# Reading a nanobody interface on Imm1

The surface this nanobody covers is a patch of strands and adjoining loops, mostly in the C-terminal half of Imm1, an immunity protein from Streptomyces. It mixes aromatic, acidic and small side chains.

Target sequence: MSVVWAATALETGWFSGLERHSTVQDLEAHIKALRTGFDQGYLEIRRPDGDLPYLALGFKADRAVLHLFDNSGGVSLRVGDDPAAADAEVEVLIMDELHAFTGDFALFVDRAWSIVHDFAQTGTCGELGDWYEL

Starting nanobody: QVQLVESGGGLVQAGGSLRLSCAASGYTGSIFRTGWYRQAPGKERELVAGIRVKGGSTYYADSVKGRFTISRDNAKNTVYLQMNSLKPEDTAVYYCAATVVSFSSRLYWGQGTQVTVSS

Predicted starting complex, target first:
Amino acid sequence: MSVVWAATALETGWFSGLERHSTVQDLEAHIKALRTGFDQGYLEIRRPDGDLPYLALGFKADRAVLHLFDNSGGVSLRVGDDPAAADAEVEVLIMDELHAFTGDFALFVDRAWSIVHDFAQTGTCGELGDWYEL
Amino acid sequence: QVQLVESGGGLVQAGGSLRLSCAASGYTGSIFRTGWYRQAPGKERELVAGIRVKGGSTYYADSVKGRFTISRDNAKNTVYLQMNSLKPEDTAVYYCAATVVSFSSRLYWGQGTQVTVSS
């Protein structure tokens, strides 16, 4: 299964806009390496068949935020799975800066990865949970 | 500037009812969710009830389920908390809070309104 992605570079911690074409396993290995190394990262992920849609994954520590850039030029945020944690304050890396979000849109990194993995397989962002259109 | 204005607090006897209101203005972007929190003396602020603007799904803390009802008037951009069967342990400052969303999100708080339930 092939994916196209750009990511925070393992050597520098700086976001590289250069796209890589790889297996999803290579993408997973890069995310794991960012978690072990910098404990934060930013990635943009799409399927090989077009520039859109793509997911933007920003994370720091065990928390992540997902933006969806869709075919119509719209942007959406993935709603978090725990309404009781909505008032938390979370920071994640977007490109090279930390950006603040409420817990309303925070995911655990492992959950965010499962959504990215499903997107890589299907080209759609699954029906479970919801996306808030901006 | 974002403003959340609470009203409806006061003193009431146990078993009584109060209705809190929260009107939001001055925000850019959209409101994703509005909620009511409360803080009693010496305790941490806790989420009491919340409502999403789109779809109207609600959340309630276990301690208030069946007694409190959150609702929203979209035309007035106002959220309400109907509090029935009030108990002395409901005594607290009640705060309205709203999540405003653009590319990112931020939680804004009202000034708070005191609710006192006498035995």

Every structure and outcome here is a computer prediction, and none comes from an experiment. Residues are numbered sequentially along each chain, with no antibody numbering scheme. Changes always refer to the nanobody, and each variant is compared with the parent sequence, the best design up to that point.

## The CDR loops and the target's T102 to F105 segment

Problem: What happens when R33N in CDR1 is combined with T99K in CDR3?

Solution: The modelled interface deteriorates sharply. In the parent, R33 forms a salt bridge with target D104, while T99 hydrogen-bonds to that aspartate and rests against it and target T102. The variant cannot be placed reliably. Asparagine lacks the charge and lysine may be too long for the threonine's space, but neither change is tested alone.

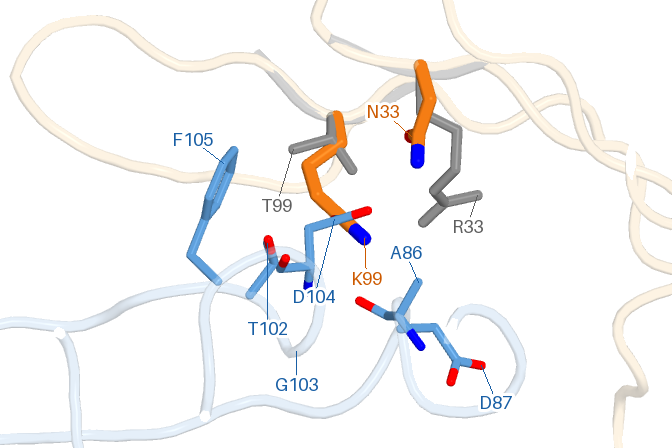
R33N and T99K laid onto the parent's pose near target D87, T102 and D104, with old side chains gray, new ones orange and target residues blue. Only one of the repeated predictions is pictured each time, with dashes for its possible hydrogen bonds; the discussion ignores those that don't recur across predictions.

Problem: How does S105L, in CDR3, affect the design?

Solution: The variant is predicted to bind much more weakly. S105 hydrogen-bonds to both the side chain and backbone of target T102 and lies against target F105. With leucine, no dependable binding arrangement emerges. Losing the hydroxyl and adding bulk probably both matter.

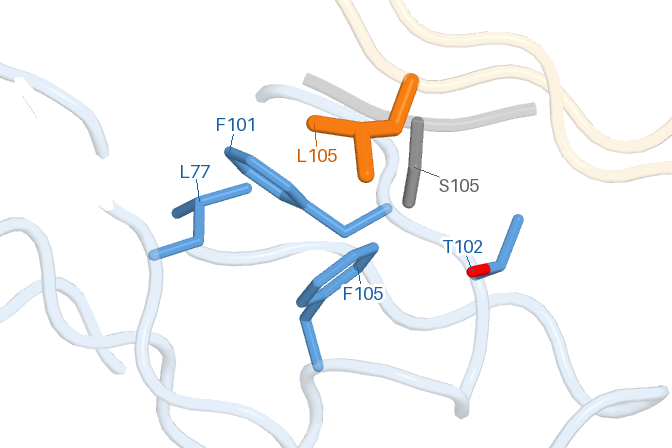
S105L beside target L77, F101, T102 and F105.

Problem: What follows from S102R, also in CDR3?

Solution: Predicted binding weakens greatly. S102 only grazes target L134, yet with arginine the nanobody's placement becomes uncertain. So light a contact does not explain the loss, though a long, charged side chain might disturb the loop.

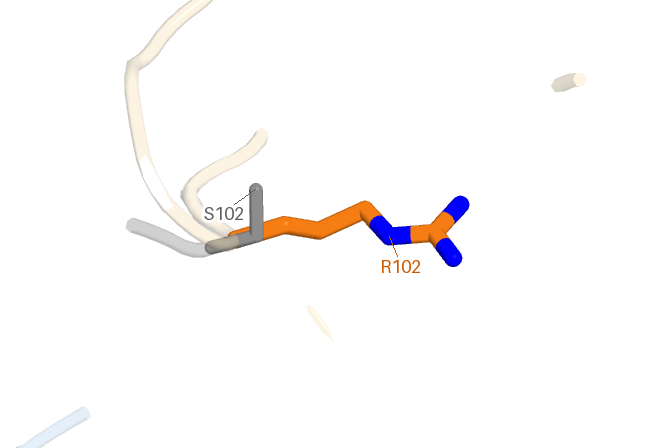
S102R, with no target residue near enough to draw.

Problem: How does the design fare with S30V in CDR1 and S105A in CDR3?

Solution: Its modelled interface is far poorer. The pair removes the hydroxyls that hydrogen-bond to target Y132 (from S30) and target T102 (from S105), and no trustworthy pose remains. Alanine adds no bulk, which points toward lost polar contacts, though the two changes share the result.

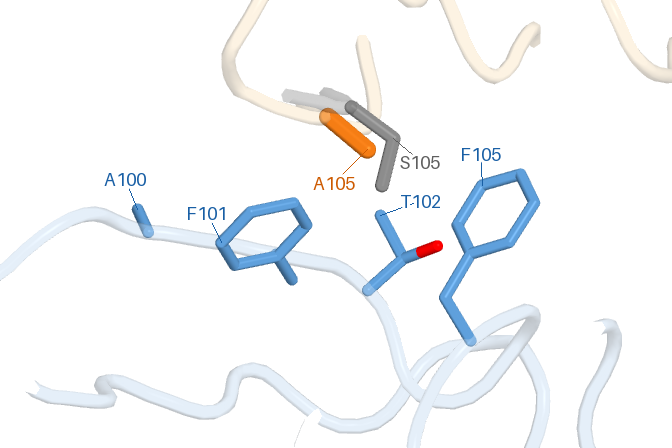
S105A beside target A100, F101, T102 and F105.

## Around the target's Y132

Problem: What is the effect of G29F in CDR1 together with K54S in CDR2?

Solution: Much weaker binding is predicted. Nanobody position 29 makes no consistent contact as either residue. K54 lies against target Y132, whereas the shorter serine has no lasting partner. The pose shifts, and S30 loses its hydrogen bond to that tyrosine. Lost reach is a plausible cause, but replacing a flexible glycine could also reshape CDR1.

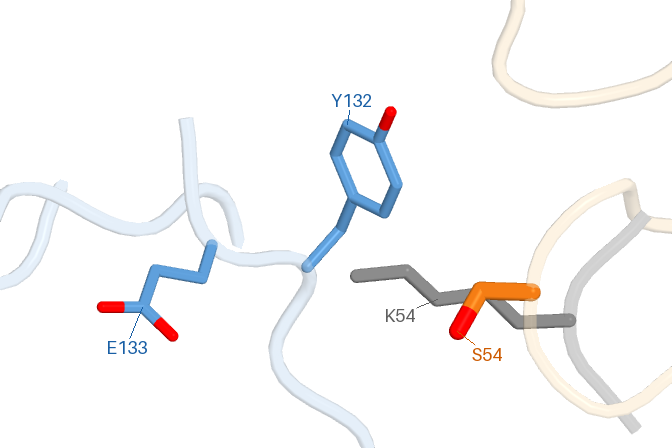
K54S near target Y132 and E133.

Problem: What does K54R do in CDR2?

Solution: The modelled interface improves. Arginine keeps lysine's contact with target Y132 and adds hydrogen bonds to that residue and to the backbone of target E133. Its broad guanidinium group offers more hydrogen-bond donors, which likely explains the gain. K54R joins the parent sequence.

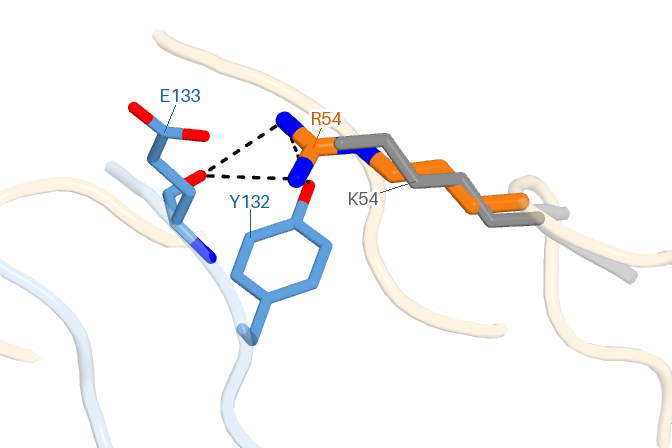
K54R near target Y132 and E133.

## CDR3 and its neighbors, from the target's D87 loop to its C-terminus

Problem: How do F103S and R106K, both in CDR3, work together?

Solution: This variant is predicted to bind more tightly. F103 rests against target H67 and makes a backbone hydrogen bond with it, while serine only brushes target H99 and F101. Nanobody position 106 skims target T102 before and after. Nearby, S104 loses contact with target F101, but S105 gains a backbone-to-backbone hydrogen bond with target A100. The loop may settle better along that strand, although neither change can take sole credit. Both are carried forward.

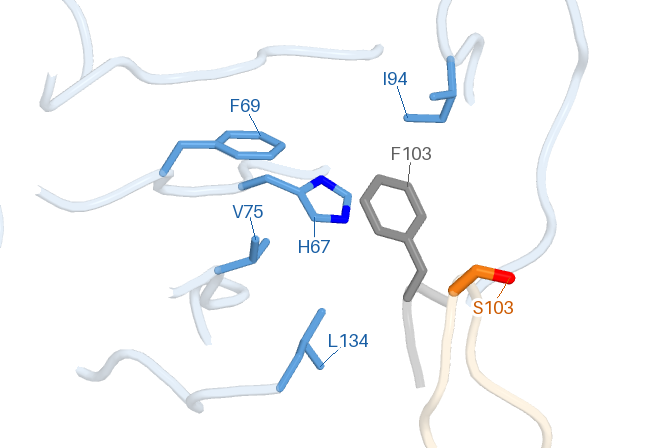
F103S with target H67, F69, V75, I94 and L134.

Problem: What comes of L107F, late in CDR3?

Solution: The interface deteriorates in the model. Leucine and phenylalanine both sit against target D87, so the contacts do not account for the difference. A rigid ring may fit this spot less comfortably.

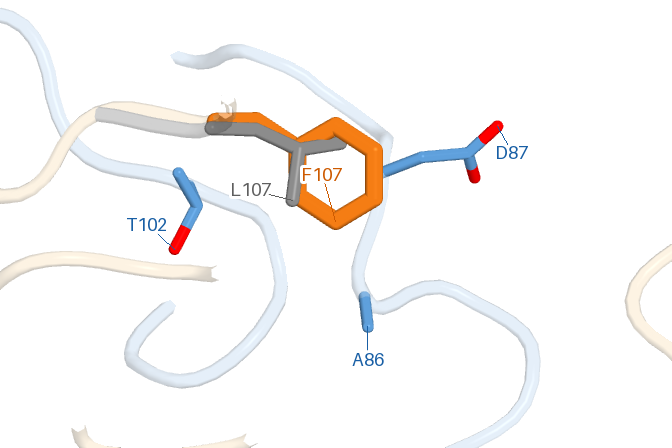
L107F beside target A86, D87 and T102.

Problem: How does the parent respond to F32N in CDR1 plus S103Y in CDR3?

Solution: Predicted binding falls steeply. F32 nestles among target V79, D104, F105 and Y132, whereas S103 has only glancing contact with target H99 and F101. The variant's position on the target is unresolved. A small polar amide seems a poor substitute for the ring at 32, though the new tyrosine may contribute too.

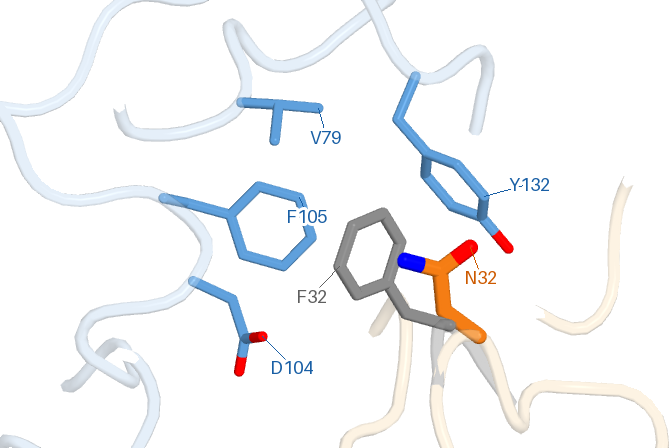
F32N laid onto the parent's pose among target V79, D104, F105 and Y132.

Problem: What results from Y59F in CDR2 with S105R in CDR3?

Solution: The modelled interface deteriorates badly. In the parent, Y59 touches target P83 and A84, and S105 hydrogen-bonds to target A100 and T102. The variant yields no reliable complex. Y59F keeps its ring, so arginine in the serine's place is the likelier cause, though this pairing cannot prove it.

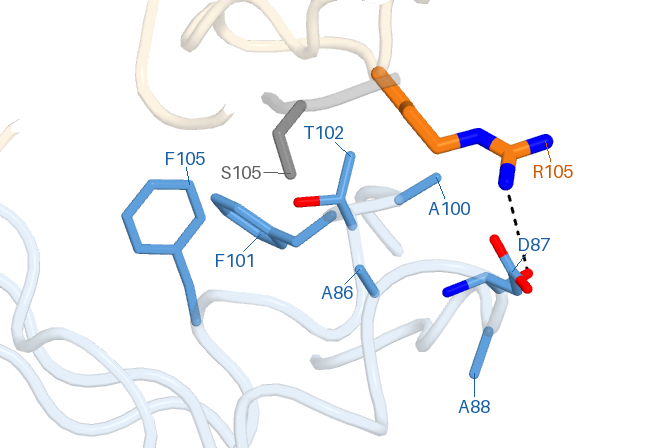
S105R near target D87, A100, F101, T102 and F105.

Problem: What does L107M do in CDR3?

Solution: Tighter binding is predicted. Methionine keeps leucine's contact with target D87 and also reaches target A86. The nanobody's framework joins in, with R45 forming a salt bridge to D87 and W109 settling against it. A flexible, unbranched chain may let this loop approach in a way that leucine and phenylalanine do not. L107M enters the parent sequence.

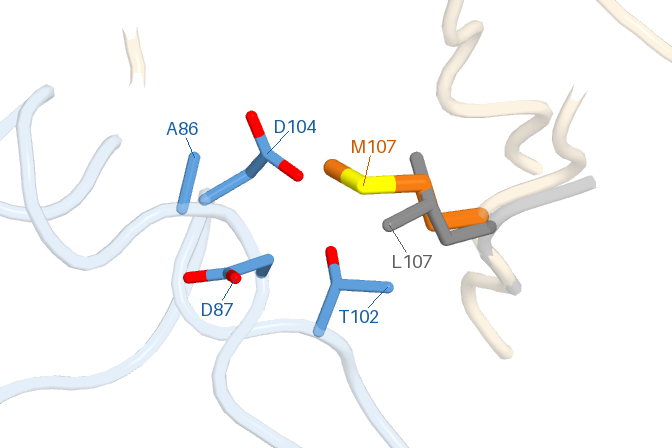
L107M beside target A86, D87, T102 and D104.

Problem: What happens with S105H in CDR3?

Solution: The variant is expected to bind far more weakly. Histidine contacts target L77, F101 and F105, but the serine's hydrogen bonds to target A100 and T102 vanish, as does the one from R54 to target Y132. The added packing apparently cannot replace well-placed hydrogen bonds.

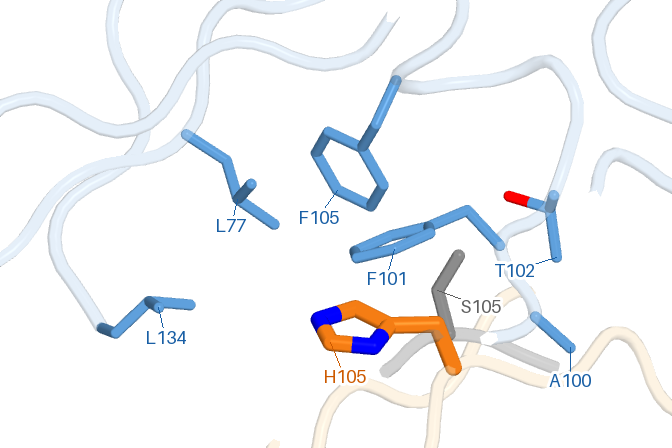
S105H among target L77, A100, F101, T102 and F105.

## CDR1 and CDR3 beside the target's F105 and Y132

Problem: How does I31Y, in CDR1, alter the outcome?

Solution: Predicted binding weakens. I31 just brushes target Y132, while tyrosine just brushes target M95, with the nanobody in a different pose. The larger ring may favor another arrangement, but these faint contacts explain little.

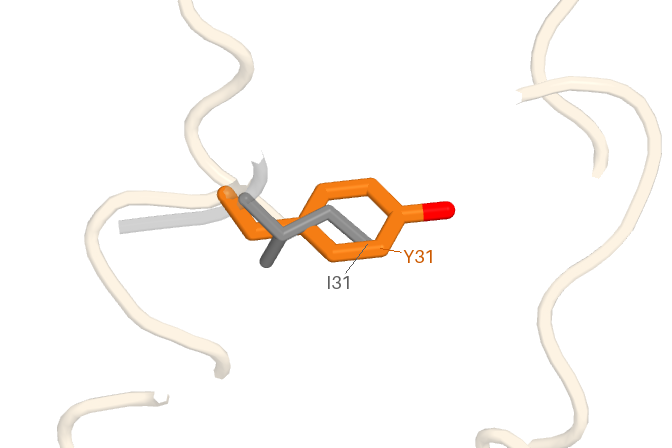
I31Y with the parent laid onto the new pose, and no target residue near enough to draw.

Problem: What is the result of F32E in CDR1 combined with S105K in CDR3?

Solution: The modelled interface suffers a large decline. The changes remove the ring seated among target V79, D104, F105 and Y132 and the hydroxyl bonded to target T102, leaving no credible pose. Glutamate would put negative charge beside D104, and lysine may crowd the serine's site. Either could be responsible.

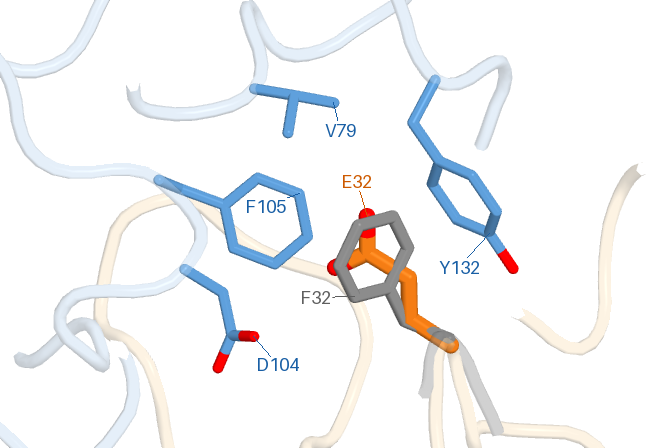
F32E laid onto the parent's pose among target V79, D104, F105 and Y132.

Problem: How does V101P, in CDR3, fare?

Solution: It is predicted to bind much more weakly. Proline keeps valine's contacts with target F105 and Y132 and adds target L134. Elsewhere, however, R45 loses its salt bridge to target D87 and M107 leaves target A86. Proline's constrained backbone may bend CDR3, so that a local gain costs more distant contacts.

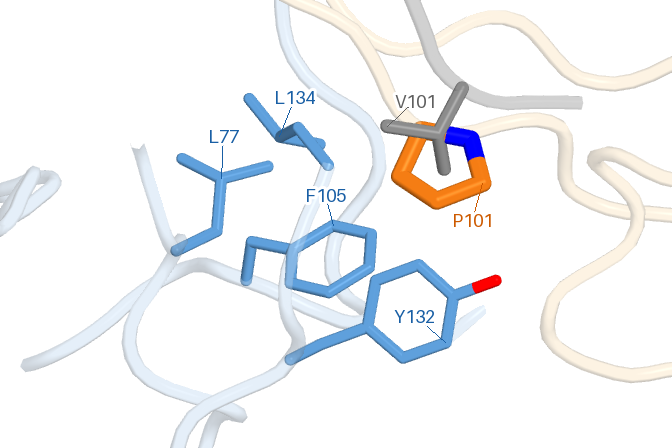
V101P among target L77, F105, Y132 and L134.

## The whole interface

The best design overall carries K54R, F103S, R106K and L107M. Its interface is modelled with confidence and is a large improvement on the start.

Final nanobody: QVQLVESGGGLVQAGGSLRLSCAASGYTGSIFRTGWYRQAPGKERELVAGIRVRGGSTYYADSVKGRFTISRDNAKNTVYLQMNSLKPEDTAVYYCAATVVSSSSKMYWGQGTQVTVSS

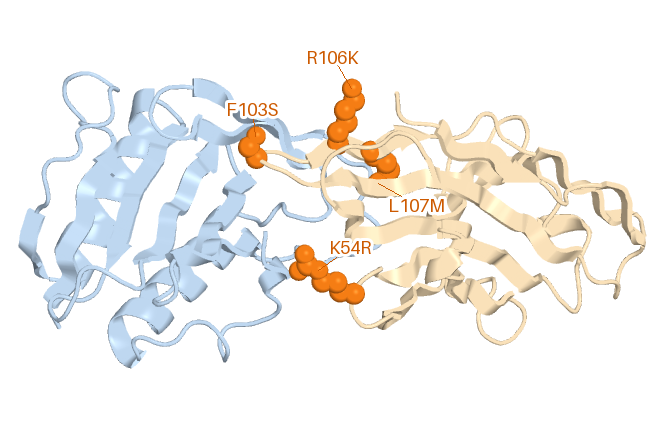
The final complex, with the target pale blue, the nanobody pale orange and the side chains that differ from the start shown as orange spheres.

The predictions favor nonpolar cover for the target's F105 and Y132, supplied by the nanobody's aromatic F32 and its V101. They favor serine at nanobody position 105, hydrogen-bonded to target T102 and paired through its backbone with target A100. Every variant that replaces this serine does far worse.

Around that core, arginines meet the target's polar groups: R33 at D104, R45 at D87, R52 at D130, and R54 at Y132 and the E133 backbone. The nanobody's T99 adds a hydrogen bond to target D104. A flexible methionine at 107 suits the target's A86 and D87, supported by framework Y37 and W109, while serine at 103 and lysine at 106 are favored as a pair.

The predictions argue against proline at nanobody position 101, arginine at 102, phenylalanine at 107 and tyrosine at 31. Polar replacements for F32 and the loss of R33 and T99 also look risky, although those appear only in paired changes.